The surface this binder covers is an exposed strand with a largely hydrophobic helical patch beside it, bordered by charged side chains. It belongs to a peroxiredoxin C-terminal domain-containing protein from Acariformes mites, and we approach it with a 90-residue minibinder. Every structure and binding outcome here is a computational estimate, and none has been measured.

The target sequence: MLDANASNTLTVRAVFIIGPEKKVRAVISYPASTGRNFDEILRVVDSLQVTDKKQGLVTPVEWKVGGEYLVKPGCDAPKDARVVPLPSGKEYLKFTKGGD

The starting binder: QEEVERLRLSSVPGAWLLVDVVEGDPPELRIIDANTREPLYVIRAPEGRDAELVVAALPPAPDRPDRPRFRVMLVLPDGSRRIYIVELDN

Backbone model:
């Protein structure tokens, strides 16, 4: 059970990203002491937009606009996928520019 | 008895929007078109108040499930609060 008075009066800054279906798609919360990075917020928007269009793909860690996508485990990889070898021999890491 | 004000704001069809509170005296709620990076709406706390704006997302109204809503709480220095329900309409 949360202390509603303490929690509600301590500041977090939140930016809400609303998609074209008029639903909240992401919430980015910052402590009050940290300024928002608008370029980062827009990068999240770009990731949501591209992954909405490209089923089976996600943006990997450290992704920048124009970078490669990671193929979700269990999804079919595009034929241009680059498989990164693992010491185990497993093919979990498959990257693609989107195949279109 | 209604301390709650309701605002319905037109949205751009197909747009991606950002809902953000910008620090200041007074603080502002901004609704920003992510594509153009321009604010579509700026909602300011009343003039002359050293206040906080606190924003939370609400479930949409049952009869308007496609229209996001936000509770915007203005917290005044004396601890009193005013509530605005902001709905993105159209």
């Amino acid at each position: 059970m949360l202390d509603a008075n303490a929690s509600n009066t301590l500041t977090v800054r939140a930016v809400f990203i609303i998609g074209p279906e008029k639903k909240v798609r992401a919430v980015i919360s910052y402590p009050a002491s940290t300024g928002r990075n608008f370029d980062e917020i827009l990068r999240v928007v770009d990731s949501l937009q591209v992954t909405d269009k490209k089923q089976g793909l996600v943006t990997p860690v450290e992704w920048k606009v124009g970078g490669e996508y990671l193929v979700k485990p269990g999804c079919d990889a595009p034929k241009d996928a680059r498989v990164v070898p693992l010491p185990s021999g497993k093919e979990y890491l498959k990257f693609t520019k989107g195949g279109d | 008895q209604e301390e709650v004000e309701r605002l319905r704001l037109s949205s751009v069809p197909g747009a991606w929007l950002l809902v953000d509170v910008v620090e200041g005296d007074p603080p502002e709620l901004r609704i920003i078109d992510a594509n153009t990076r321009e604010p579509l709406y700026v909602i300011r706390a009343p003039e002359g108040r050293d206040a906080e704006l606190v924003v939370a997302a609400l479930p949409p109204a049952p009869d308007r499930p496609d229209r996001p809503r936000f509770r915007v709480m203005l917290v005044l220095p004396d601890g009193s609060r005013r509530i605005y329900i902001v709905e993105l309409d159209n």

At the start, the binder's second strand pairs with the target's strand, L17 and V19 making backbone hydrogen bonds to target I18 and F16. Binder W16 lies between the target's P20 loop and the helix bearing V45, L48 and Q49. Nearby, the target offers F38, I41 and L42 for packing, and R13, K22 and R36 for polar contacts. Each round modifies the running best and is compared with it.

## Round 1: positions 17 and 55

We begin with L17Y and V55P, which together rank level with the starting design. Tyrosine keeps the backbone hydrogen bond to target I18 but stops packing against it, a contact that binder V19 picks up. Proline still touches target F16. Strand pairing uses main-chain atoms, which may explain the tolerance. We keep the original.

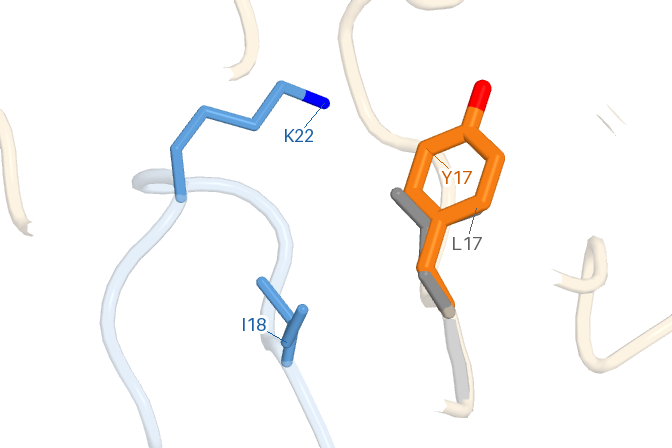
L17Y beside target I18 and K22, with the old side chain gray, the new one orange and target residues blue, as in all the close-ups. Each close-up shows one of several predicted models, with close polar atoms joined by dashes; the text goes by what most predictions agree on, which may be fewer bonds.

## Round 2: positions 16 and 17

W16Y with L17M scores below the running best. Methionine preserves leucine's contacts. Tyrosine retains most of tryptophan's neighbors and hydrogen-bonds to target R25 and D52, while binder E23 loses its salt bridge to target R36. Perhaps new polar bonds cannot replace the broad face of an indole ring.

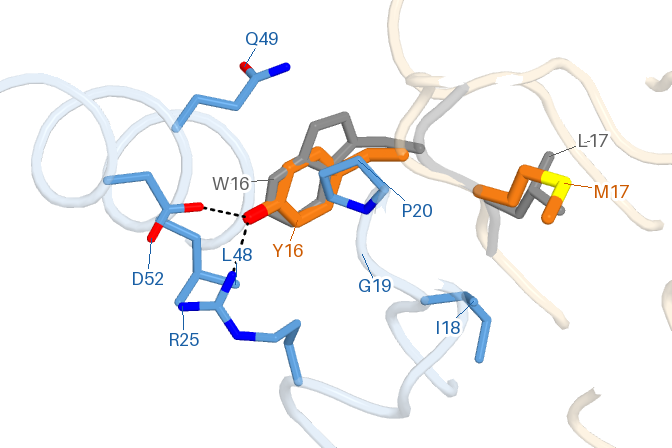
W16Y and L17M near target I18, P20, R25, Q49 and D52.

## Round 3: positions 16 and 17 again

W16H and L17I rank worse. Isoleucine behaves much as leucine does, but histidine no longer reaches target I17, R25 or L48. Binder N35 gains a hydrogen bond to target Q49. The smaller ring probably leaves the site underfilled, though its effect is not isolated.

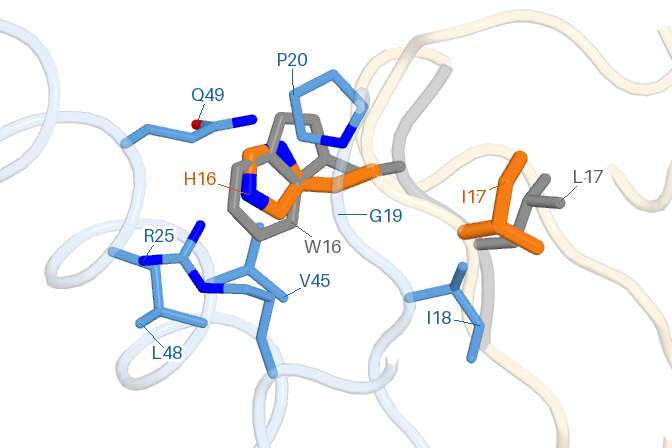
W16H and L17I with target I18, P20, R25, V45 and L48.

## Round 4: positions 32 and 37

I32Y and R37G leave the ranking essentially unchanged. Binder I32 rests on target F38, and R37 on F38 and L42; neither replacement holds a steady contact. Hydrogen bonds appear from binder V12 to target K22 and binder N35 to target Q49. Either these compensate or the lost packing matters little. Neither substitution is kept.

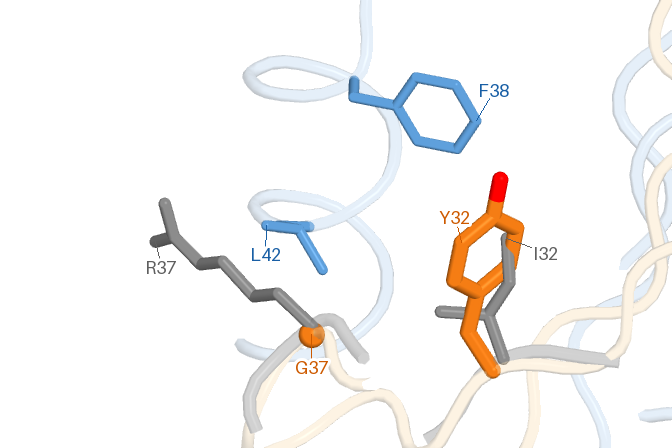
R37G and I32Y opposite target F38 and L42.

## Round 5: positions 18 and 55

With L18Q and V55I, the design falls below the running best. Leucine, on the pairing strand, packs against target I17, F38 and I41; glutamine touches V15 and I41. Position 55 stays on target F16. A polar amide is costly to bury among hydrocarbons, making glutamine the likelier culprit.

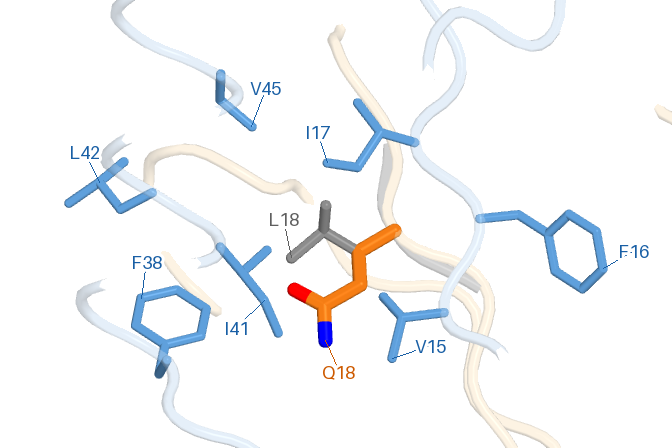
L18Q among target V15, I17, F38 and I41.

## Round 6: positions 66 and 90

D66Q plus N90D scores on a par with the running best. Both are loop positions at the margin. Residue 66 only grazes target E21 and K22, before and after, and residue 90 gives up a faint contact with K22. Shifting charge here has little apparent effect, so we move on without it.

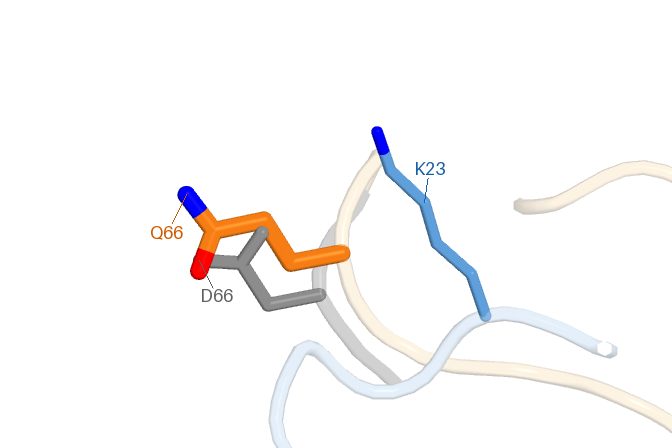
D66Q near target K23.

## Round 7: positions 3 and 18

E3P and L18I rank better, and both enter the running best. Position 3 has no steady target contact either way. Isoleucine keeps leucine's contact with target I41 but drops I17 and F38, so contacts do not explain the gain. Its beta-branched shape may suit the strand, although the proline could also contribute.

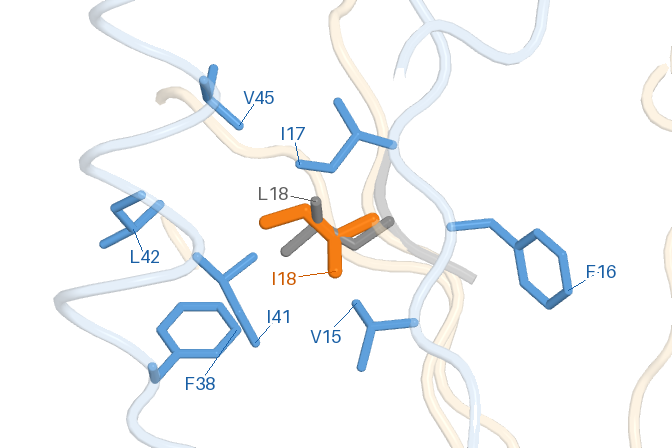
L18I facing target I17, F38, I41 and V45.

## Round 8: positions 17 and 18

L17D with I18T scores far below the running best. Aspartate retains the strand pairing and adds a salt bridge to target K22, while threonine touches target F38 instead of I41. Threonine is beta-branched too, so branching alone does not rescue this pair. Two polar groups replacing hydrocarbons probably cost more in lost hydration than the salt bridge repays.

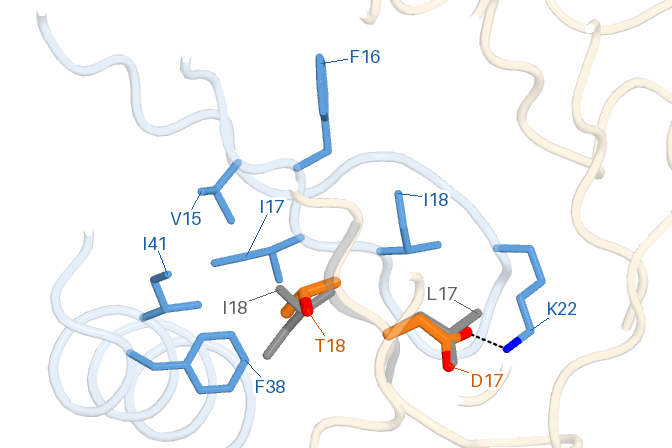
L17D and I18T with target I18, K22, F38 and I41.

## Round 9: positions 18 and 32

For I18M and I32W, the ranking holds about steady. Methionine trades target I41 for L42, and tryptophan stays on F38. Other contacts shuffle: binder V19 and A57 stop packing on target F16, while L53 starts. The patch seems to accommodate different hydrophobic shapes, but we retain both isoleucines.

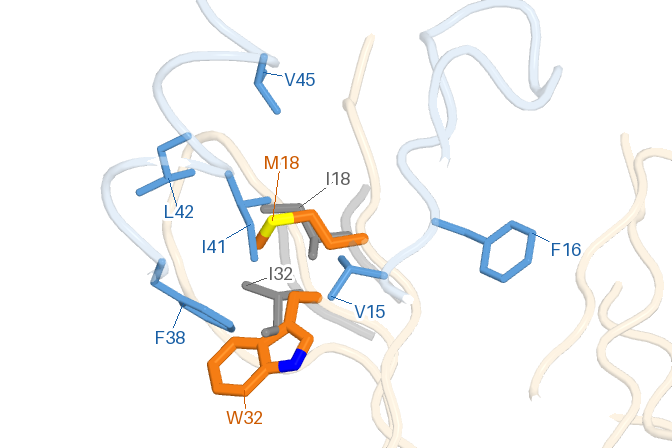
I18M and I32W by target F38, I41 and L42.

## Round 10: positions 11 and 21

S11T and V21P lift the design above the running best, and we carry both forward. Threonine preserves serine's hydrogen bond to target K22. Proline keeps the backbone bond to target R36 and adds packing against R13, A14 and V15. Its ring may stiffen this end of the strand while covering more surface, though the two substitutions are only tested together.

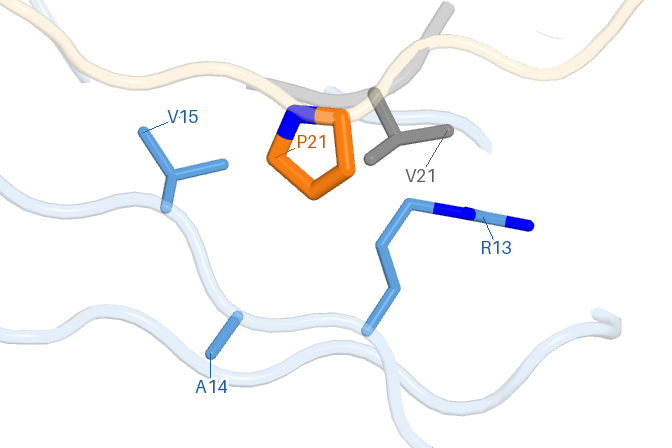
V21P against target R13, A14 and V15.

## Round 11: positions 23 and 65

E23D with P65E ranks about the same and is set aside. The shorter aspartate maintains the salt bridge to target R13 but loses glutamate's packing there. Position 65 goes from brushing target K23 to a backbone hydrogen bond with it. Such loop contacts compete with water, which may limit their value.

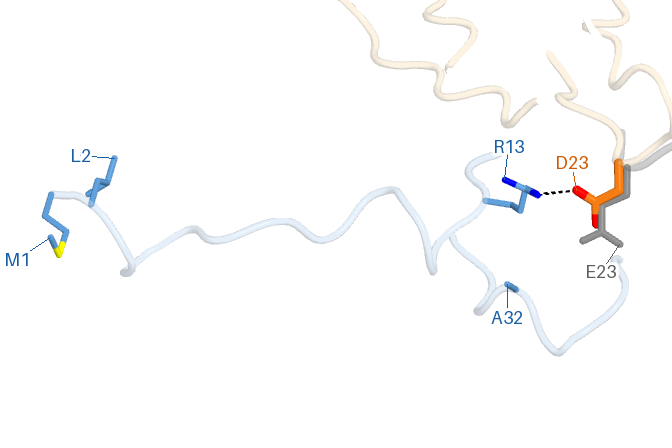
E23D near target R13, with M1, L2 and A32 also drawn.

## Round 12: positions 20 and 41

D20M and Y41H score above the running best and are both adopted. Aspartate's salt bridge to target R36 gives way to methionine packing on V15 and F38, plausibly extending the hydrophobic contact. Binder P68 gains target I18, while P21 loses target A14 and V15. Binder position 41 has no steady target contact, so any effect there is presumably indirect.

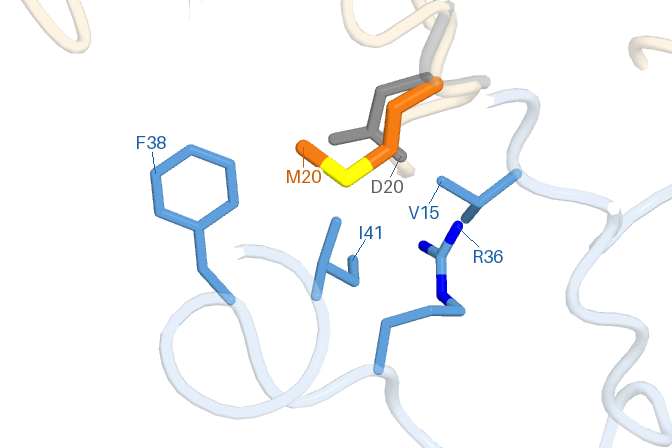
D20M among target V15, R36, F38 and I41.

## Round 13: positions 15 and 20

A15Q and M20D produce no clear change in rank. Glutamine, like alanine, only skims the target from I18 to K22. Aspartate recovers the R36 salt bridge and surrenders the packing on target V15 and F38. That cautions us against crediting methionine alone for the previous gain, since either chemistry appears workable. We keep A15 and M20.

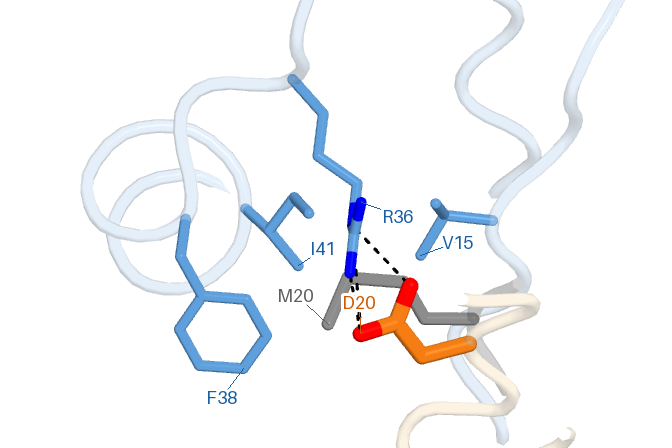
M20D with target V15, R36, F38 and I41.

## Round 14: positions 55 and 70

The pair V55L and F70M ranks worse. Leucine still meets target F16. Binder F70 spans target F16 and I18, whereas methionine reaches only F16. A flat, rigid ring may cover this face of the target strand better than a flexible chain, though leucine could share the blame.

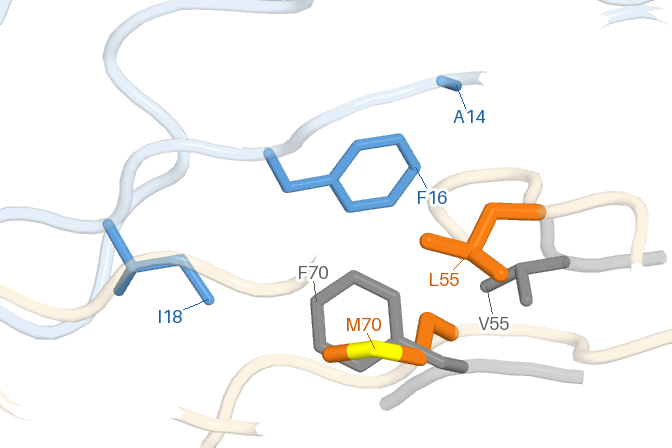
F70M and V55L over target A14, F16 and I18.

## Round 15: positions 17 and 37

L17E and R37M land below the running best. Glutamate keeps the backbone bond, packs on target I18 and forms a salt bridge with K22; methionine adds target F38 to L42. However, binder I18 loses target V45, and binder P68 loses target I18. As in round 8, an acid at 17 accompanies a decline, perhaps because it sits against a hydrophobic side chain.

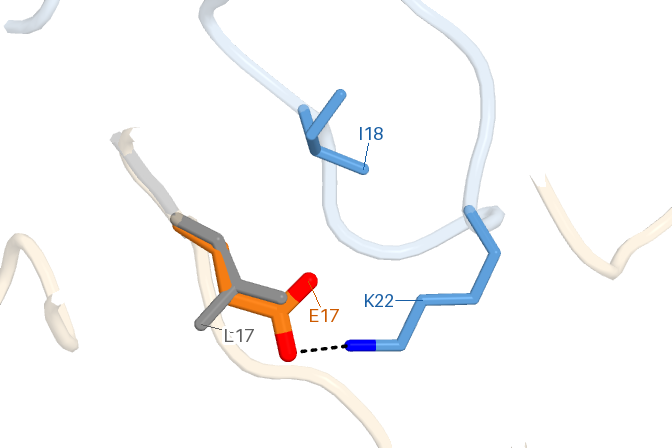
L17E next to target I18 and K22.

## Round 16: positions 23 and 55

E23D, this time with V55M, roughly ties the running best, which stands. The acid's salt bridge moves from target R36 to R13. Methionine packs on target F16 as valine does, while binder V19 ceases to. With two arginines nearby, either length of acid can apparently find a partner.

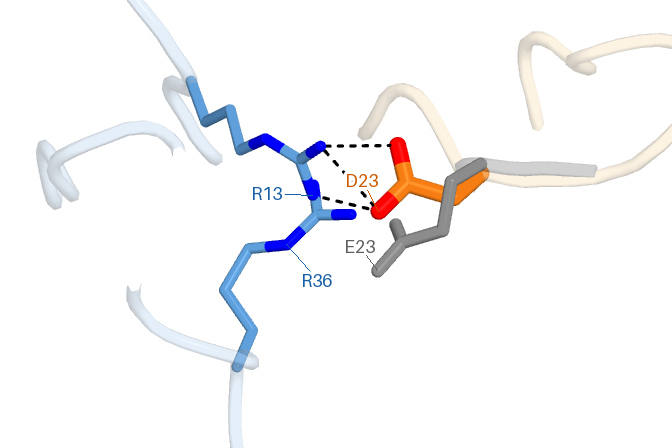
E23D with target R13 and R36.

## Round 17: positions 16 and 19

W16V and V19F rank worse. Of tryptophan's broad footprint, valine retains only target V45. Phenylalanine keeps the backbone bond to target F16 but packs on I18 instead, and binder T11 and V12 lose their hydrogen bonds to target K22. Hydrophobicity alone seems insufficient at 16: every smaller residue tried there accompanies a drop.

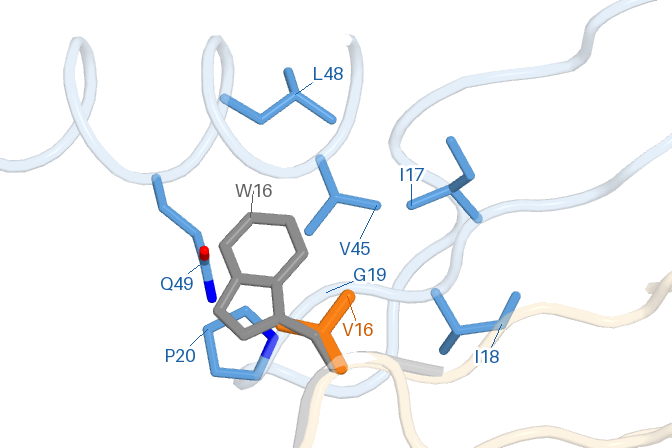
W16V near target I17, P20, V45, L48 and Q49.

## Round 18: positions 68 and 88

P68R with L88I scores below the running best. Arginine abandons proline's contact with target I18, hydrogen-bonds to the K22 backbone and packs on K22 and V24. Position 88 shifts from grazing target I18 to packing on K22, which loses its bond to binder V12. A looser loop or positive charge beside the lysine might be responsible.

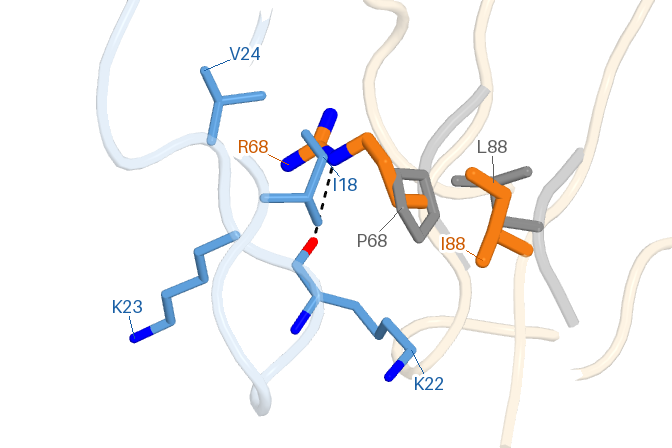
P68R and L88I around target I18, K22, K23 and V24.

## What the predictions favor

The best design overall comes from round 12, carrying E3P, S11T, L18I, D20M, V21P and Y41H. It ranks far better than the start, and its interface is predicted with confidence.

Its sequence: QEPVERLRLSTVPGAWLIVMPVEGDPPELRIIDANTREPLHVIRAPEGRDAELVVAALPPAPDRPDRPRFRVMLVLPDGSRRIYIVELDN

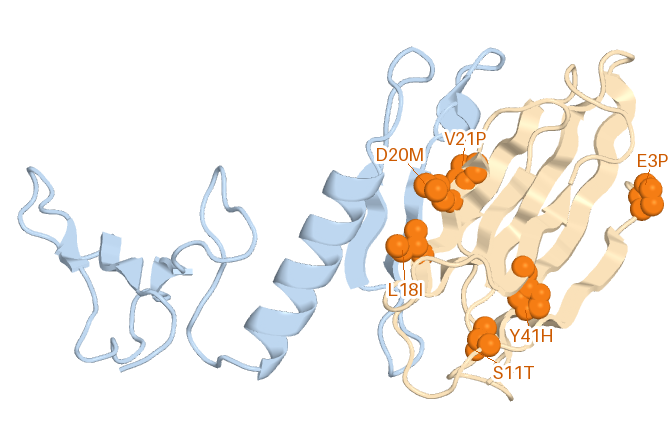
The final complex, with the target pale blue, the binder pale orange and side chains that differ from the start as orange spheres.

Since substitutions come in pairs, these preferences are inferences. The predictions favor a binder strand paired with target F16 and I18 through positions 19 and 17. Position 16 wants tryptophan, spanning the target's loop and helix. Position 18 wants a hydrophobic residue, with isoleucine meeting target F38, I41 and V45 in the final model. On the strand's other face, binder F70 and P68 cover target I18, with F70, V55 and A57 on target F16.

At the edges, the models favor binder T11 and P21 together, hydrogen-bonding to target K22 and R36. Methionine or aspartate serves at 20, either acid at 23, and position 32 is permissive. Avoid smaller residues at 16, polar ones at 18, acids at 17, and trading away F70 or P68. For predicted binding on this surface, an extra salt bridge or hydrogen bond appears a poor exchange for the central hydrophobic packing.